Engineer: The target is a terpene synthase N-terminal domain-containing protein from fabids: MLLSKTDKPLAKVNLIDSICRLGVSYHFEQEIDDVLQDIHKCYVENGKIILEDNLSSLALLFRVLRQQGLHVSPNVFNKFKDEQRNFKEKLITDVEGMLSLYEASHMMVHGEEILEEALSFTSTHLESISTQLSPFLATQVKYSLRQAIHKNLPRLEARRYISIYEQDPSHEEILLTLAKLDFNFLQSLHQKEFGNISK

The starting binder is a nanobody, numbered sequentially along its chain: DVQLVESGGGLVQPGGSLRLSCAASESNFSSYSMAWYRQGPGEQRELVAVILSTGFTAYADSVKGRFTISRDNAKNMVYLLMSNLRPEDTAVYYCNRILYTPWGQGTQVTVSS

How does it sit?

Analyst: All structures and binding effects here are computed, not measured. The nanobody lies across a mostly helical surface. In CDR1, Y32 hydrogen-bonds to target D34, and S33 to target E31 and the backbone of H27. In CDR2, L52 rests on target H27 and F28, and F56 on L178 and L181. In CDR3, R97 pairs with target D34, I98 meets F28, and L99 nestles among L15, I16, E31 and I32.

Engineer: What does Y32V/L52M do?

Analyst: Computed binding goes down. Valine lacks the reach and hydroxyl of Y32, losing its packing on target Q30 and E31 and its hydrogen bond to D34. M52 keeps target H27 but trades F28 for L178. Either loss could be responsible.

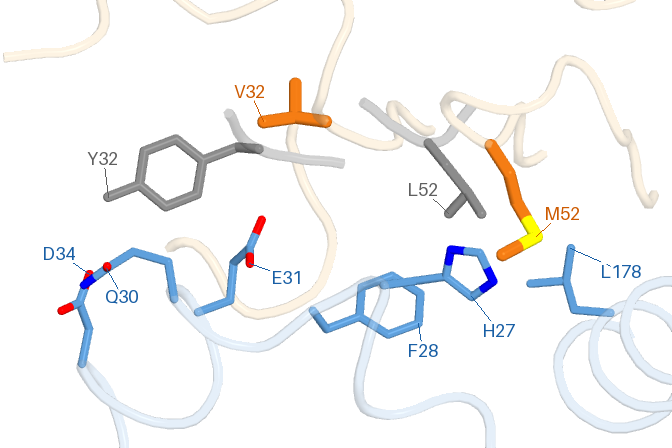
Y32V/L52M near target H27, F28, Q30, E31, D34 and L178, with old side chains gray, new ones orange and target residues blue. Each close-up shows one of several predicted models, with close polar atoms joined by dashes; only those that persist from model to model count as bonds in the text.

Engineer: And F56M/T101D?

Analyst: This variant is superior by the score and becomes the running best. In CDR3, T101's hydrogen bond to target K12 becomes a salt bridge from D101, whose negative charge suits the lysine. M56 stays on target L178 and meets D182 instead of L181. The charge pairing is a plausible cause, though neither mutation appears alone.

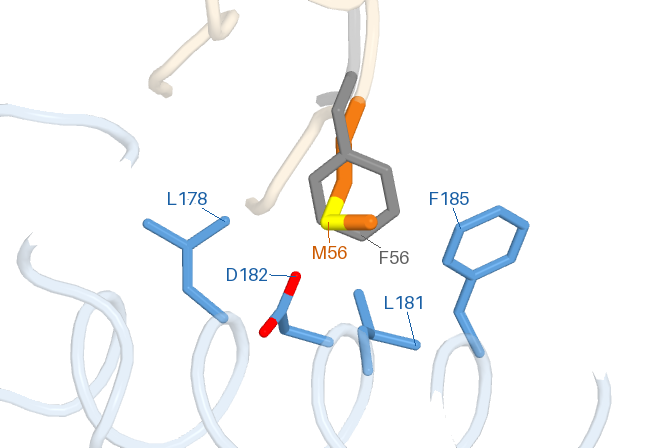
F56M beside target L178, L181, D182 and F185.

Engineer: How does S33R/L99N compare with that?

Analyst: Computed binding goes down sharply, and the nanobody cannot be placed reliably. Arginine may be too bulky where S33 tucks against target H27, F28 and E31, while polar asparagine seems a poor partner for L15 and I16, the target residues under L99.

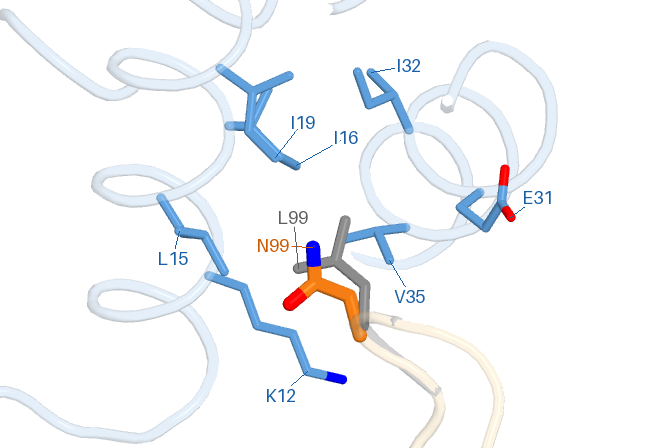
L99N overlaid on the earlier design's pose, near target K12, L15, I16 and I19.

Engineer: What about I98W/L99E?

Analyst: It is far inferior by the score, with no trustworthy binding position. Tryptophan needs much more room than I98 occupies against target F28, and glutamate would bring a charge to the hydrophobic patch at target L15 and I16. Both are possible culprits.

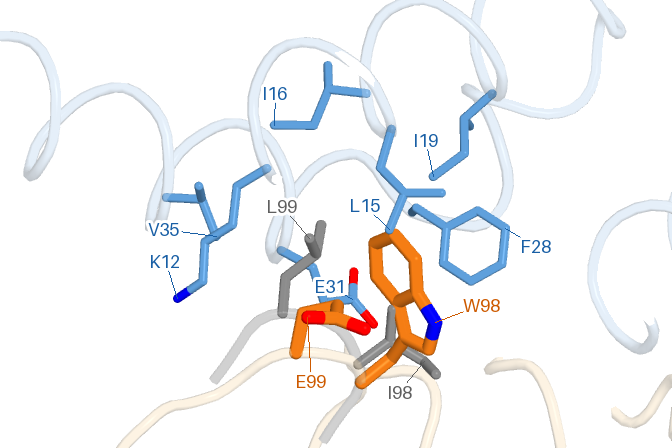
I98W/L99E with target K12, L15, I16 and F28.

Engineer: What happens with R97S alone?

Analyst: Computed binding stays about level, so the running best keeps R97. The salt bridge to target D34 disappears, and serine only grazes E31. But the nanobody shifts, and its Y32 regains a hydrogen bond to target D34, which may compensate. That salt bridge appears dispensable.

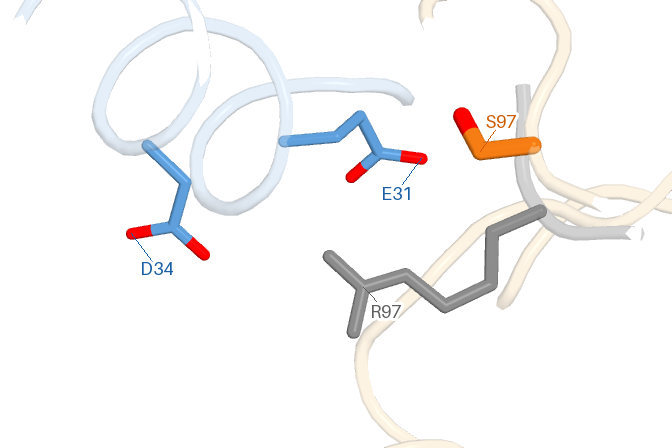
R97S near target E31 and D34.

Engineer: And L52F?

Analyst: Computed binding goes down a long way. Leucine fits against target H27, F28 and L178, whereas phenylalanine loses F28. The nanobody also moves, taking its V50 and A60 off target I174. The ring is probably too large for this spot, despite being hydrophobic.

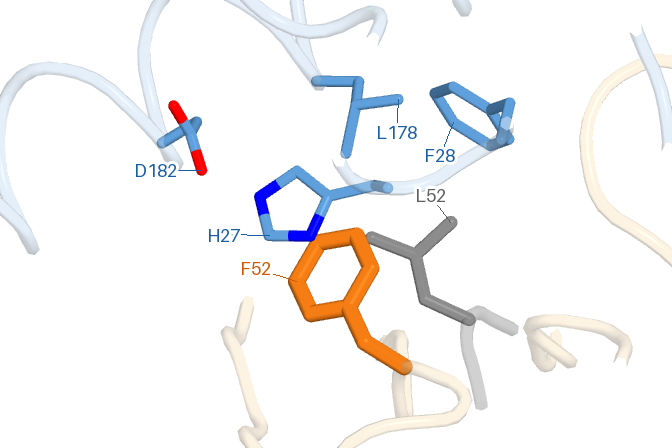
L52F among target H27, F28, L178 and D182.

Engineer: How does A58F/I98L fare?

Analyst: By the score it is greatly inferior. L98 still meets target F28, but F58 in CDR2 trades the alanine's contact with T177 for L181. As the pose moves, binder L52 and M56 leave target L178, and V50 leaves I174. The ring may prop CDR2 away, though I98L could contribute.

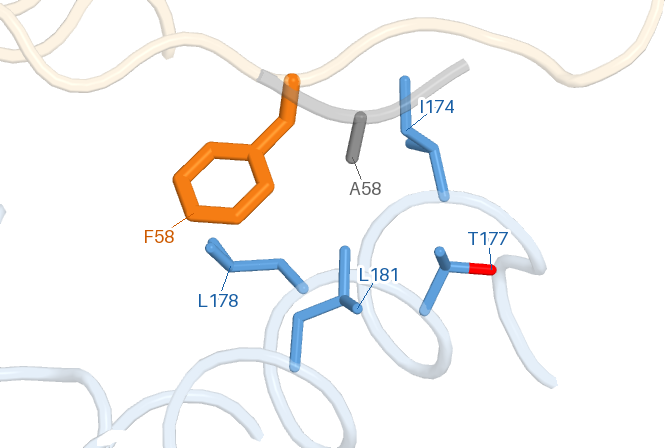
A58F facing target I174, T177, L178 and L181.

Engineer: What does S33V/T57W give?

Analyst: Computed binding goes down. Valine keeps the contact with target F28 and the backbone hydrogen bond to E31, but has no hydroxyl to bond with the backbone of H27. In CDR2, position 57 hardly reaches target L181 with either side chain, so the lost hydrogen bond is the likelier cause.

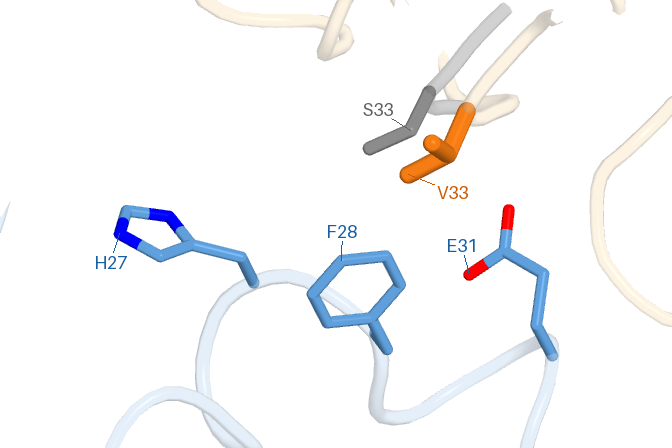
S33V against target H27, F28 and E31.

Engineer: And L99V/D101N?

Analyst: The variant is much inferior by the score, and its placement is uncertain. Valine is shorter than the leucine that reaches target L15 and I16, while neutral asparagine cannot keep the salt bridge to K12. CDR3 may lose its hold through either change.

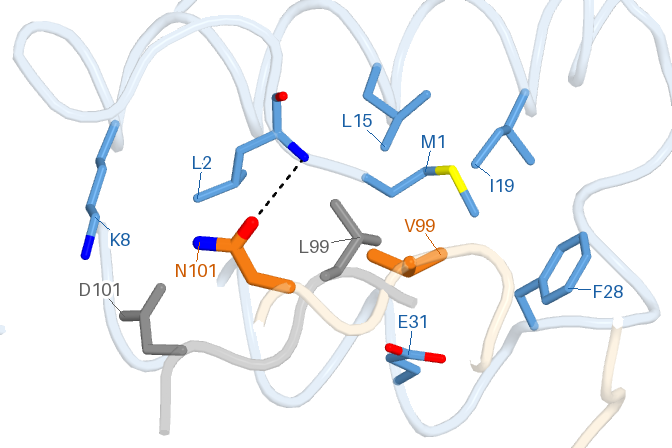
L99V/D101N with target L2, K8, L15, I19 and F28.

Engineer: What comes of A58Q/Y59V?

Analyst: Computed binding goes down steeply, and no dependable pose emerges. Glutamine is long and polar for the place where A58 meets target T177 and L178. Binder Y59 only brushes target I174, although it might help support CDR2 from within the nanobody.

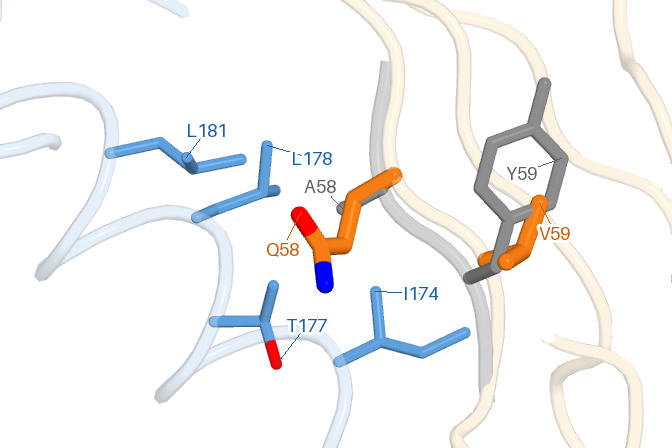
A58Q/Y59V superimposed on the earlier design's pose, by target I174, T177, L178 and L181.

Engineer: What about I98K by itself?

Analyst: It is inferior by the score, by a wide margin. This mutation alone leaves the nanobody without a convincing position. Isoleucine offers target F28 a compact hydrophobic surface, whereas lysine would probably bury a charge there without a partner.

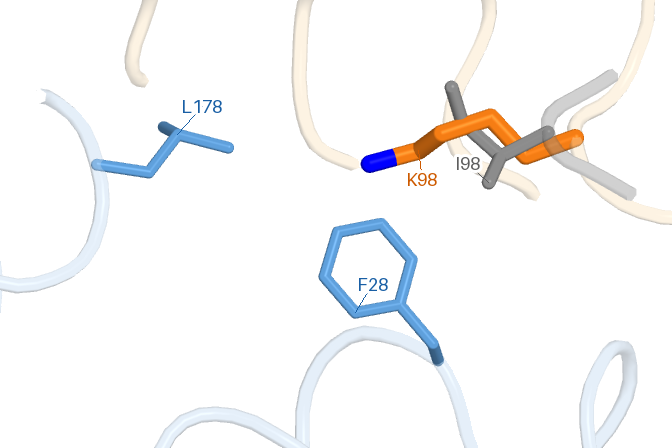
I98K laid over the earlier design's pose, near target F28 and L178.

Engineer: How about S33Y/Y59Q?

Analyst: Computed binding goes down heavily, with no reliable arrangement of the complex. Tyrosine has a hydroxyl, but its ring probably cannot fit where serine bonds to the backbone of target H27. Binder Y59 has little target contact to lose, though its replacement may matter indirectly.

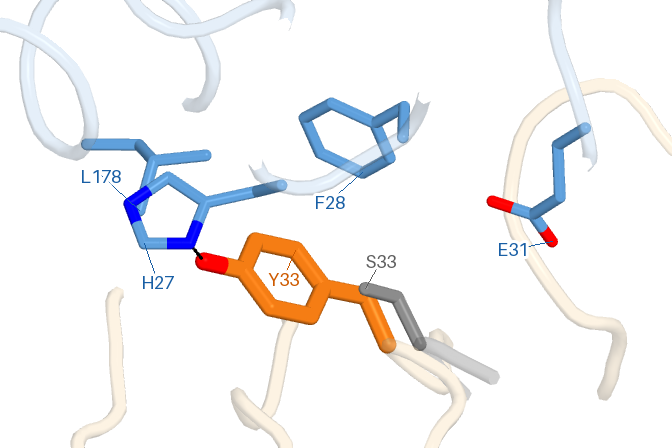
S33Y with target H27, F28, E31 and L178.

Engineer: And T57V?

Analyst: The score is essentially unchanged, and T57 stays. Threonine and valine are similar in shape, and both scarcely touch target L181, so removing the hydroxyl seems to matter little.

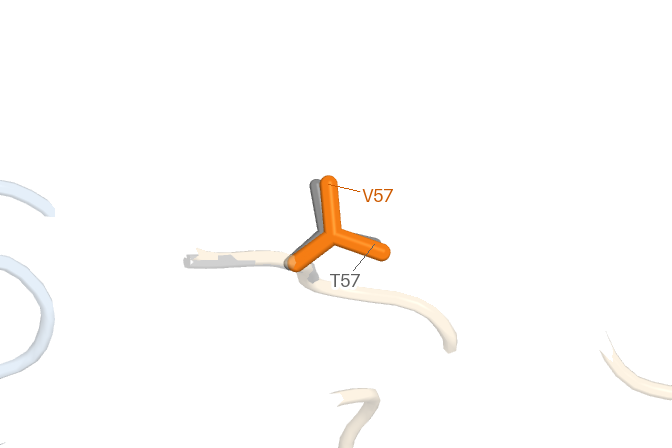
T57V, with no target residue near enough to be drawn.

Engineer: What does Y59E/L99I do?

Analyst: This one is inferior by the score. I99 keeps target I16 and reaches I19, E31, I32 and V35, but gives up L15 and K12, including the backbone hydrogen bond. Binder R97 also loses its salt bridge to target D34, while E59 remains at the fringe of I174. Isoleucine's branching may suit the pocket less well, but the glutamate could share the blame.

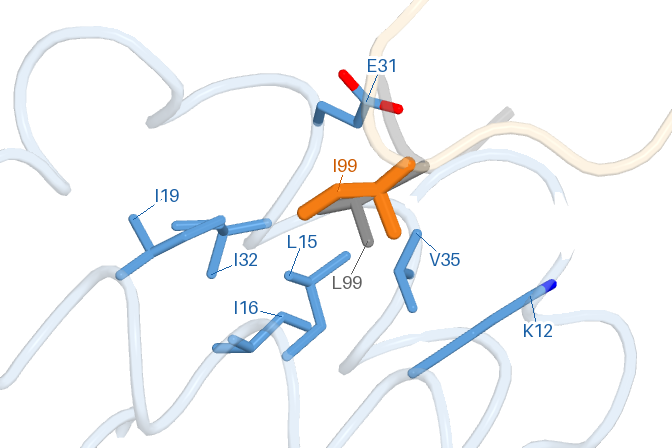
L99I among target K12, L15, I16, I19, I32 and V35.

Engineer: What happens with S53K?

Analyst: Computed binding goes up, making this the running best. The CDR2 serine has no lasting target contact, whereas lysine lies along target H27 and forms a salt bridge with E29. Its length and positive charge seem well matched to this acidic edge. Binder Y32 also recovers its contacts with target E31 and D34.

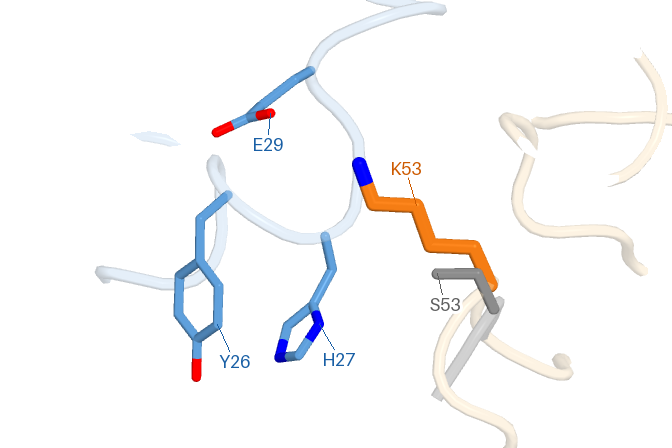
S53K beside target Y26, H27 and E29.

Engineer: And S31L/A58V on top of that?

Analyst: The pair is superior by the score and is carried into the running best. In CDR1, L31 rests on target Q30, as the serine does. V58 extends the alanine's contact with target L178 to I174 and T177, suggesting that a modestly larger hydrophobic group fills spare room. Binder M56 also gains target L181, and D101 gains a salt bridge to K8. The credit cannot be divided between the mutations.

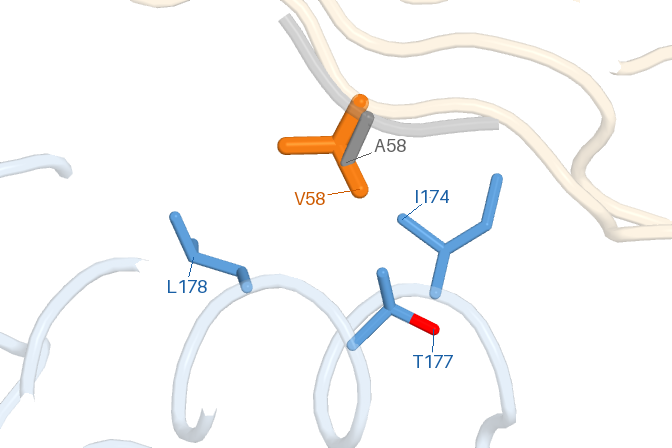
A58V against target I174, T177 and L178.

Engineer: What about S33Y/R97Q?

Analyst: Computed binding goes down drastically, and the pose becomes unreliable. By now binder R97 only skims target E31 and D34, and serine is tolerated in its place. Suspicion therefore falls on tyrosine crowding the site of S33 against target H27 and F28.

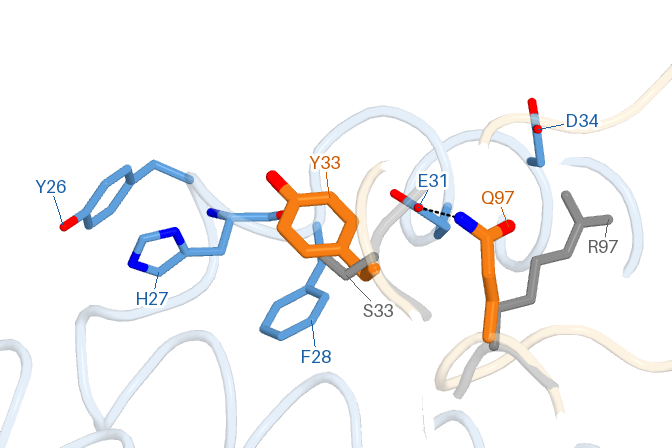
S33Y/R97Q with target Y26, H27, F28, E31 and D34.

Engineer: Which design is best overall?

Analyst: The one carrying S31L/S53K/F56M/A58V/T101D, which is far superior to the start by the score and has a confidently predicted interface: DVQLVESGGGLVQPGGSLRLSCAASESNFSLYSMAWYRQGPGEQRELVAVILKTGMTVYADSVKGRFTISRDNAKNMVYLLMSNLRPEDTAVYYCNRILYDPWGQGTQVTVSS

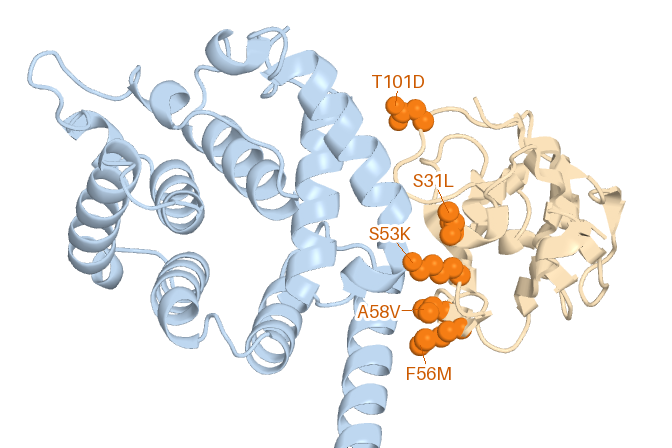
The whole final complex, with the target pale blue, the binder pale orange and side chains that differ from the start as orange spheres.

Engineer: So what does this target want from a binder?

Analyst: The predictions favor closely fitted hydrophobic side chains in the middle and complementary charges at the edges. On the binder, I98 and L52 cover target F28, L99 fills the patch around L15 and I16, and V58 and M56 lie on the helix bearing L178. Small, polar S33 bonds to the backbone of target H27, and Y32 supplies a ring and hydroxyl for Q30, E31 and D34. At the rim, positive K53 suits target E29, and negative D101 suits K8 and K12.

They disfavor aromatic rings at binder positions 33, 52 and 58, and charged or polar groups at 98 and 99. Even conservative replacements for L99 appear only in inferior variants. Positions 57 and 97 look more forgiving. Much of this is inferred from paired mutations, so the clearest single lessons are to keep leucine at 52, avoid lysine at 98 and place lysine at 53.